# Shaping a minibinder for a YgaP-like membrane protein

How can a small protein cover greasy helices while also accommodating the arginines and exposed backbone at their edges? That is the problem posed by this site on the inner membrane YgaP-like transmembrane domain-containing protein from Sulfoacidibacillus. All structures here are computed rather than measured, so every effect on binding is a prediction.

Target: MEEDRKKWPPTTRRVALHTSRAIIREIEARTIANVARYSLRSGEAVSHRLSQLEREWDTDRIIEAMAGTFVVMGTLLGVTINRRWFFVSALAGGFLVSHAFSGWCPSLPVLRKLGARTAEEIAEERMALKVLRGDFKPTTHVHEALAQTRMV

Starting binder, 70 residues: SRRLAALIARLFALSIIFIFSAFAYGQPDDPEGPRIKPRAKPVARGISDFLLAFVEADLRRLRRRRRRRR

Structure prediction before any mutation:
């Protein structure tokens, strides 16, 4: 889309804009299947699934962990073995910056193909389960509305 | 030191495996087992093996340089 070429992609969609439609549809199908599976179960089972979703690593966390690991270890190897390992640290830092600005890095296509989901995709499953469990009731109170979204 | 560098390389490989394992446990399709596709494990192992091979090659070069300086 023309809007994808703007300087800063939208926070919630920057990774999805660089993901193929086939992979997006596969992730959506998995989300629908998981929601349907757990919606037929007890409220305790749904609460357990919600706890698992809170612990799931999104694409940002994986990329940050990988880049940070490569930066640290590349620096340590550059000091101890060969200065060429500093190049690995510089590349990892550069890829992290690219991910922060555009939502893309060279490892992203691999992670998405392996099934890594964005925080927004994980939240979609979380909210769908909460809607089906009946967590959301009409309210005019701000704190009650917020509590409904935060309840596990 | 050669032993320190080998330790660092092994920690590097273990960290990569840990990251992919943490990712796998975060996505169960079945409550009984890990959700991540089977391909994540071979990818993590492949990356780790590749990095260890490069470190070993650099350690061999370091060994040859020290022998020549003696």
């Amino acid at each position: 889309m023309e809007e994808d070429r703007k300087k800063w992609p939208p926070t919630t969609r920057r990774v999805a804009l660089h993901t193929s439609r086939a992979i997006i549809r596969e992730i959506e199908a998995r989300t629908i299947a998981n929601v349907a599976r757990y919606s037929l179960r007890s409220g305790e089972a749904v609460s357990h699934r919600l706890s698992q979703l809170e612990r799931e690593w999104d694409t940002d966390r994986i990329i940050e962990a990988m880049a940070g690991t490569f930066v640290v270890m590349g620096t340590l190897l550059g000091v101890t073995i060969n200065r060429r390992w500093f190049f690995v640290s510089a590349l990892a830092g550069g890829f992290l910056v690219s991910h922060a600005f555009s939502g893309w890095c060279p490892s992203l296509p691999v992670l998405r193909k392996l099934g890594a989901r964005t925080a927004e995709e994980i939240a979609e499953e979380r909210m769908a389960l909460k809607v089906l469990r009946g967590d959301f009731k009409p309210t005019t109170h701000v704190h009650e509305a917020l509590a409904q979204t935060r309840m596990v | 030191s050669r032993r320190l560098a080998a330790l660092i390389a092994r920690l590097f490989a273990l960290s990569i495996i840990f990251i992919f394992s943490a990712f796998a446990y975060g996505q169960p399709d079945d409550p009984e087992g890990p959700r991540i596709k089977p391909r994540a494990k071979p990818v993590a192992r492949g990356i780790s093996d590749f990095l260890l091979a490069f470190v070993e090659a650099d350690l061999r070069r370091l060994r040859r340089r020290r022998r020549r300086r003696r």

Mutations are always in the binder. Each design is built on and compared with the baseline, the best design so far.

## What comes of serine 15 to asparagine, phenylalanine 54 to tryptophan and aspartate 58 to glutamate?

Prediction: The design is computed to be unfavorable. In the baseline's second helix, Phe54 rests against target Trp85 and Asp58 hydrogen-bonds to it. Larger replacements may crowd this spot, but the new pose is uncertain.

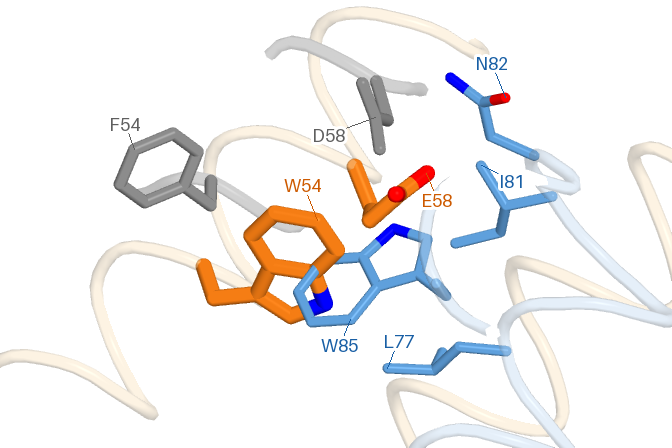
Aspartate 58 to glutamate and phenylalanine 54 to tryptophan (old gray, new orange), overlaid on the earlier pose near target Ile81 and Trp85 (blue). These views use one predicted model apiece and draw its polar contacts as dashes; the text follows the consensus of the predictions, so the two can differ.

## What about phenylalanine 12 to glutamate, aspartate 30 to asparagine, alanine 40 to arginine and aspartate 58 to arginine?

Prediction: Predicted affinity decreases. Phe12, in the binder's first helix, lies against target Thr69, Phe70, Met73 and Leu77. Burying a charge in that mostly nonpolar patch is probably costly, though no reliable pose emerges.

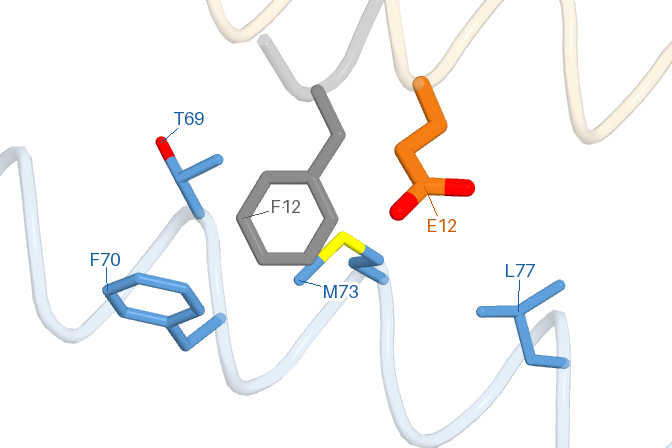
Phenylalanine 12 to glutamate, with target Thr69, Phe70, Met73 and Leu77.

## How do aspartate 29 to proline, lysine 37 to arginine, leucine 51 to valine and valine 55 to alanine fare?

Prediction: This set is computed to be favorable and becomes the baseline. Where Asp29 only grazes target Asn34, Pro29 meets target Gln52 and makes a backbone hydrogen bond to target Arg49. Proline may stiffen the binder's loop usefully, outweighing position 51's lost contact with target Phe70, but its effect is not isolated.

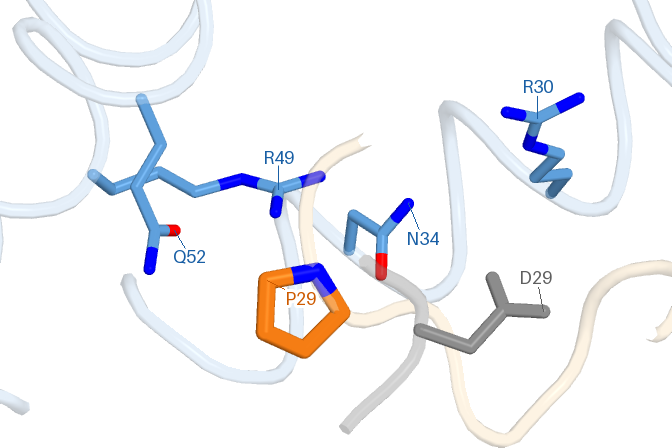
Aspartate 29 to proline, with target Asn34, Arg49 and Gln52.

## What follows from phenylalanine 12 to arginine, glycine 33 to arginine and aspartate 58 to leucine?

Prediction: Predicted affinity decreases sharply, and the binder cannot be placed with confidence. A charge again replaces the ring at 12. Leucine also cannot reproduce Asp58's salt bridge to target Arg84 or its hydrogen bond to target Trp85. Both changes plausibly contribute.

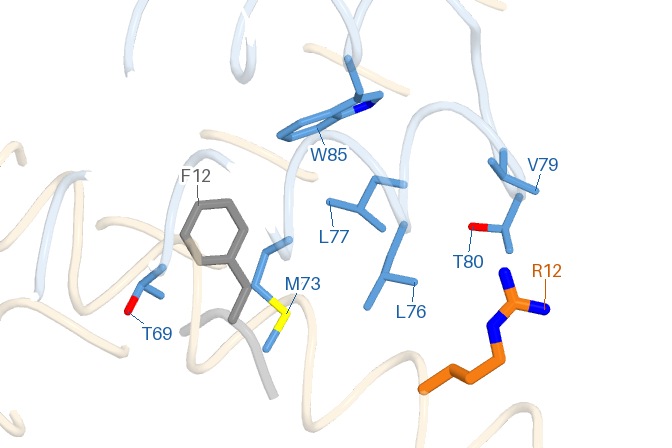
Phenylalanine 12 to arginine, overlaid on the earlier pose near target Met73, Leu77 and Trp85.

## What happens with serine 21 to aspartate, isoleucine 36 to arginine and proline 42 to alanine?

Prediction: Predicted affinity increases greatly, and all three carry forward. Ile36 only skims the target, whereas Arg36 lies against target Leu114 and Gly115 and hydrogen-bonds to the leucine's backbone, despite the like charge of target Arg30 nearby. Binder Gln27 gains hydrogen bonds to the backbone of that same pair. Satisfying exposed backbone is a likely benefit; positions 21 and 42 make no lasting contact.

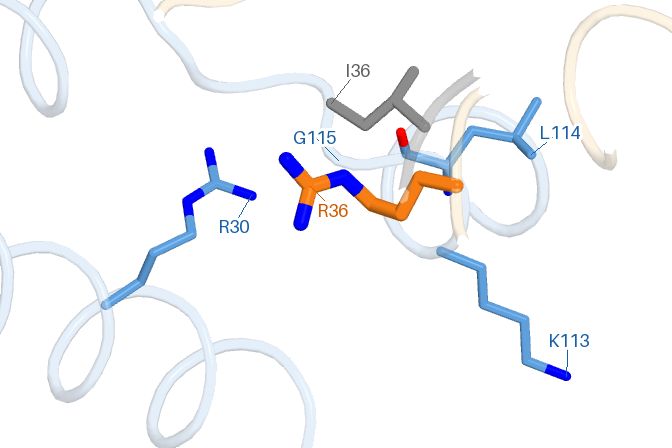
Isoleucine 36 to arginine, with target Arg30, Leu114 and Gly115.

## What about tyrosine 25 to alanine, alanine 40 to isoleucine and phenylalanine 54 to isoleucine?

Prediction: The combination is computed to be favorable, making it the new baseline. Positions 40 and 54 keep their respective target partners, Leu114 and Trp85, and binder Phe12 now reaches Trp85 too. The isoleucines may fit these nonpolar neighbors more snugly. Position 25 stays out of the interface.

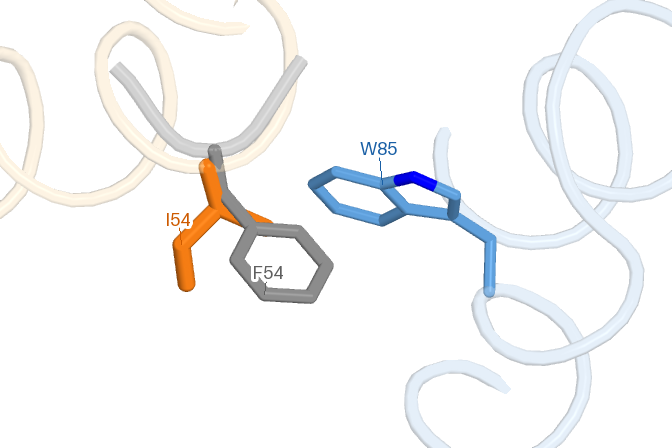
Phenylalanine 54 to isoleucine, with target Trp85.

## How do isoleucine 8 to valine, alanine 22 to glycine and phenylalanine 23 to methionine fare?

Prediction: They are computed to be strongly unfavorable. The shorter Val8 loses target Thr80, and Gly22 hardly reaches target Trp57. Met23 keeps the ring's partners and adds target Leu111, but flexible methionine and helix-weakening glycine may loosen this end of the helix. The loop's hydrogen bond to target Arg49 also disappears.

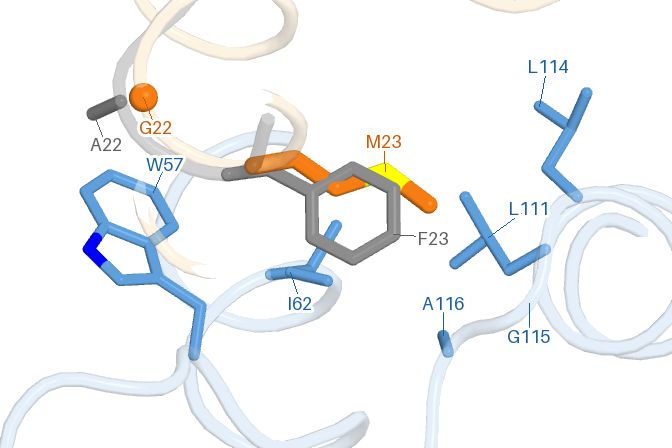
Phenylalanine 23 to methionine and alanine 22 to glycine, with target Trp57, Ile62 and Leu114.

## What comes of alanine 5 to valine, isoleucine 16 to lysine, phenylalanine 23 to alanine and proline 29 to alanine?

Prediction: Predicted affinity decreases steeply, with no dependable pose. In the baseline, Ile16 covers target Met66 and Phe70, while Phe23 covers target Ile62, Leu114 and Ala116. Charging one and truncating the other probably undermines both hydrophobic patches.

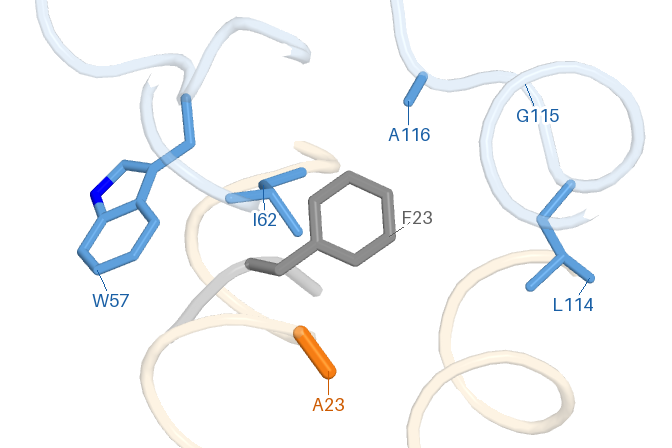
Phenylalanine 23 to alanine, with target Ile62, Leu114 and Ala116.

## What follows from phenylalanine 20 to lysine, phenylalanine 23 to alanine and proline 29 to isoleucine?

Prediction: The design is computed to be highly unfavorable. Lys20 gives up target Met66, Ala23 trades the ring's partners for target Trp57, and Ile29 lacks the hydrogen bond to target Arg49. A new backbone hydrogen bond between binder Gly26 and target Glu56 apparently cannot compensate.

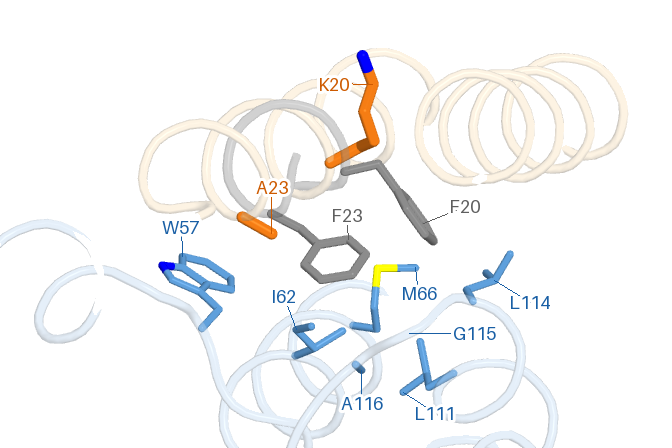
Phenylalanine 23 to alanine and phenylalanine 20 to lysine, with target Trp57, Ile62 and Met66.

## What happens with glutamine 27 to histidine, proline 28 to valine and aspartate 58 to glutamate?

Prediction: Predicted affinity decreases. His27 hydrogen-bonds to target Arg30 instead of the target backbone, and Val28 abandons proline's contacts with target Arg49, Leu53 and Glu56. Glu58 still bonds to target Trp85 but loses target Asn82, suggesting that the shorter aspartate fits better.

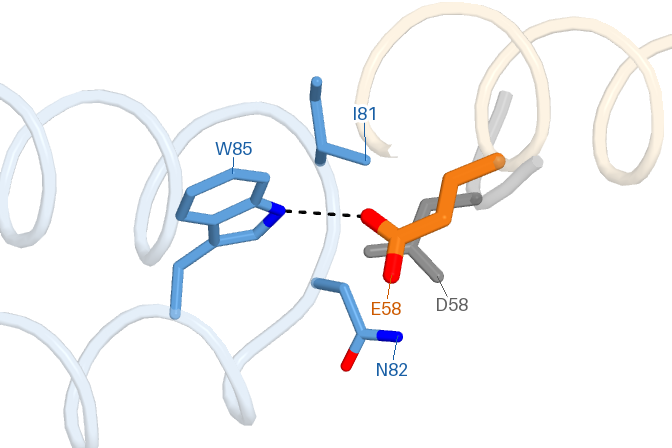
Aspartate 58 to glutamate, with target Ile81, Asn82 and Trp85.

## What about alanine 9 to threonine, aspartate 30 to proline and arginine 36 to proline?

Prediction: Together they are computed to be very unfavorable. Pro30 forfeits aspartate's salt bridge to target Arg30. Pro36 removes a like charge near that arginine but, lacking a backbone amide hydrogen, may disrupt the second helix. Position 9 remains marginal.

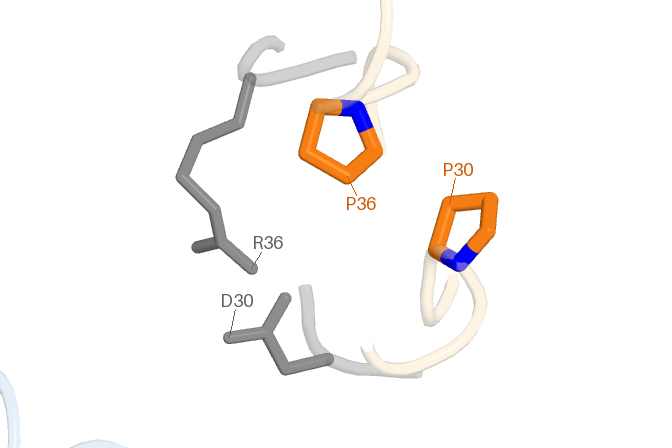
Aspartate 30 to proline and arginine 36 to proline, with the old binder overlaid on the new pose and no target residue near enough to draw.

## How do leucine 4 to glutamate, alanine 9 to valine, phenylalanine 23 to valine and isoleucine 54 to valine fare?

Prediction: With these mutations, predicted affinity decreases. Glu4 leaves target Thr80. Val23 contacts target Trp57 and Ile62 but seems too short for target Leu114 and Ala116. Val54 retains target Trp85, and Val9 adds little.

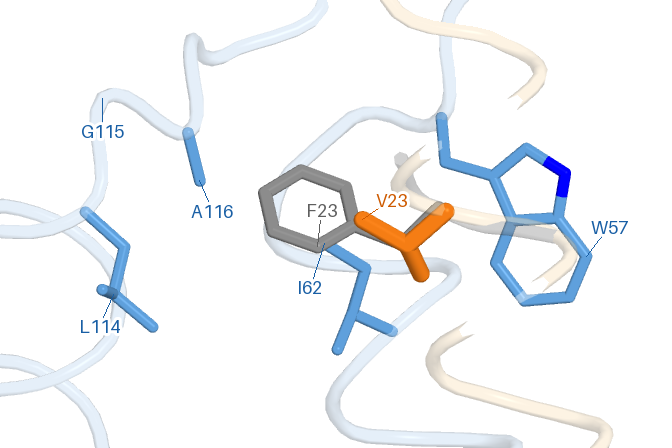
Phenylalanine 23 to valine, with target Trp57, Ile62 and Leu114.

## What comes of serine 1 to asparagine, alanine 5 to serine, serine 15 to arginine and alanine 22 to glutamate?

Prediction: This design is computed to be unfavorable. Ser5 gains hydrogen bonds to target Thr80, but binder Leu4 and Ile8 lose hold of that residue. Arg15 and Glu22 press charges against target Thr69 and Trp57, respectively, where shedding water may cost more than the contacts repay.

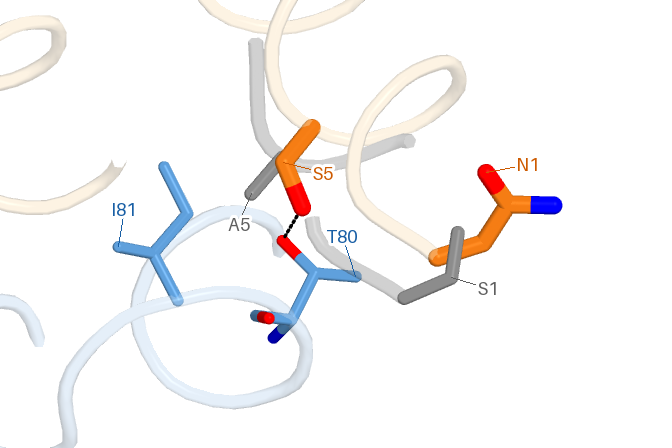
Alanine 5 to serine and serine 1 to asparagine, with target Thr80 and Ile81.

## What follows from proline 38 to arginine, alanine 55 to valine and arginine 61 to glutamate?

Prediction: Predicted affinity is essentially unchanged, and the baseline stays. Val55 meets target Trp85 more fully, and Glu61 removes a like charge near target Arg84 without forming a salt bridge. Losses may offset these gains, including binder Phe12's contact with target Trp85 and binder Gln27's bond to target Leu114.

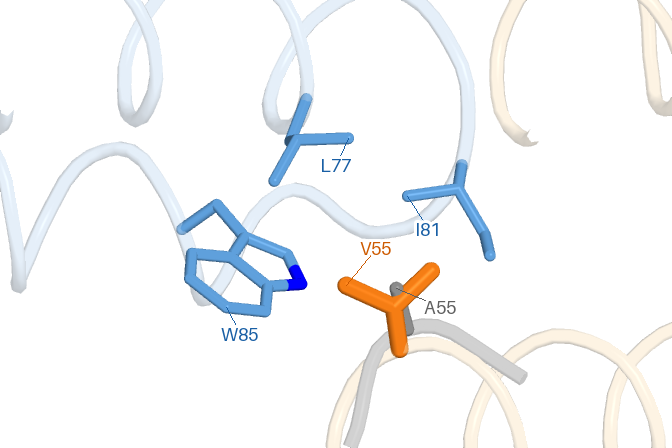
Alanine 55 to valine, with target Leu77, Ile81 and Trp85.

## What happens with leucine 4 to aspartate, isoleucine 8 to tryptophan and alanine 9 to arginine?

Prediction: Predicted affinity decreases. Asp4 loses target Thr80, and Arg9 only brushes target Leu77. Whereas Ile8 spans target Leu76, Leu77 and Thr80, the larger Trp8 keeps just the first, suggesting that shape matters more than bulk here.

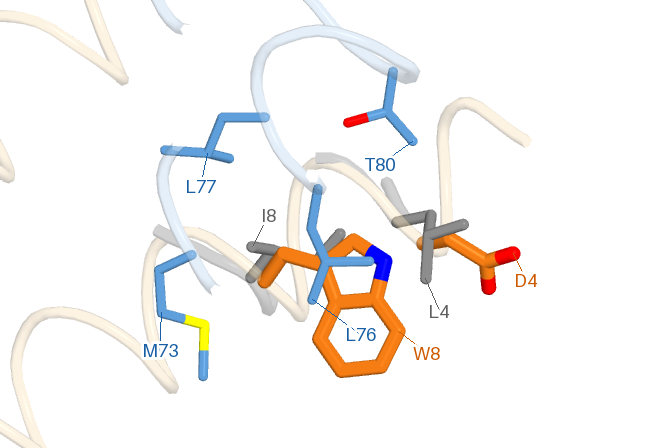
Isoleucine 8 to tryptophan and leucine 4 to aspartate, with target Leu76, Leu77 and Thr80.

## What about leucine 11 to isoleucine, aspartate 30 to glutamate and leucine 59 to glutamate?

Prediction: The set is computed to be unfavorable. Ile11 settles against target Met73, but Glu30 loses the salt bridge to target Arg30 despite keeping its charge. Glu59 largely withdraws from target Ile81, probably a poor partner for a carboxylate.

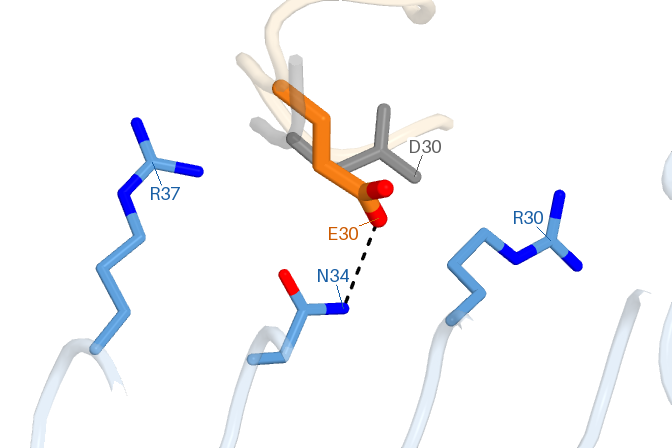
Aspartate 30 to glutamate, with target Arg30, Asn34 and Arg37.

## What does this target want from a binder?

The best design combines the third, fifth and sixth sets of mutations. Its modeled interface is confident, and its predicted affinity is far above that of the starting binder.

Final binder: SRRLAALIARLFALSIIFIFDAFAAGQPPDPEGPRRRPRIKAVARGISDFVLAIAEADLRRLRRRRRRRR

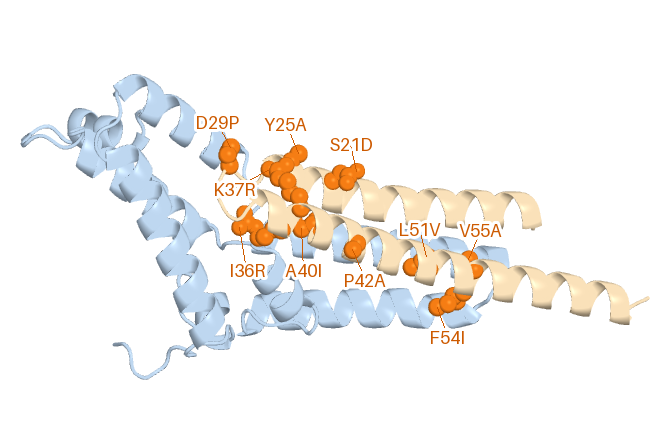
The final complex, with the target pale blue, the binder pale orange and mutated side chains as orange spheres.

Because mutations come in groups, preferences at single positions are inferences. The predictions favor a nonpolar face on the binder's first helix: Leu4 and Ile8 near target Thr80, Phe12 across target Phe70, Met73 and Leu77, Ile16, Ile19 and Phe20 around target Met66, and Phe23 between target Ile62 and Leu114.

In the loop, they favor a hydrogen-bond donor at 27, prolines at 28 and 29, and a short acid at 30 facing target Arg30. In the second helix, they favor Arg36, isoleucines at 40 and 54, Leu59 against target Ile81, and Asp58 bonding to target Asn82 and Trp85.

They disfavor charges on the nonpolar face, smaller side chains at 23, longer acids at 30 and 58, and new glycines or prolines in the helices at the interface.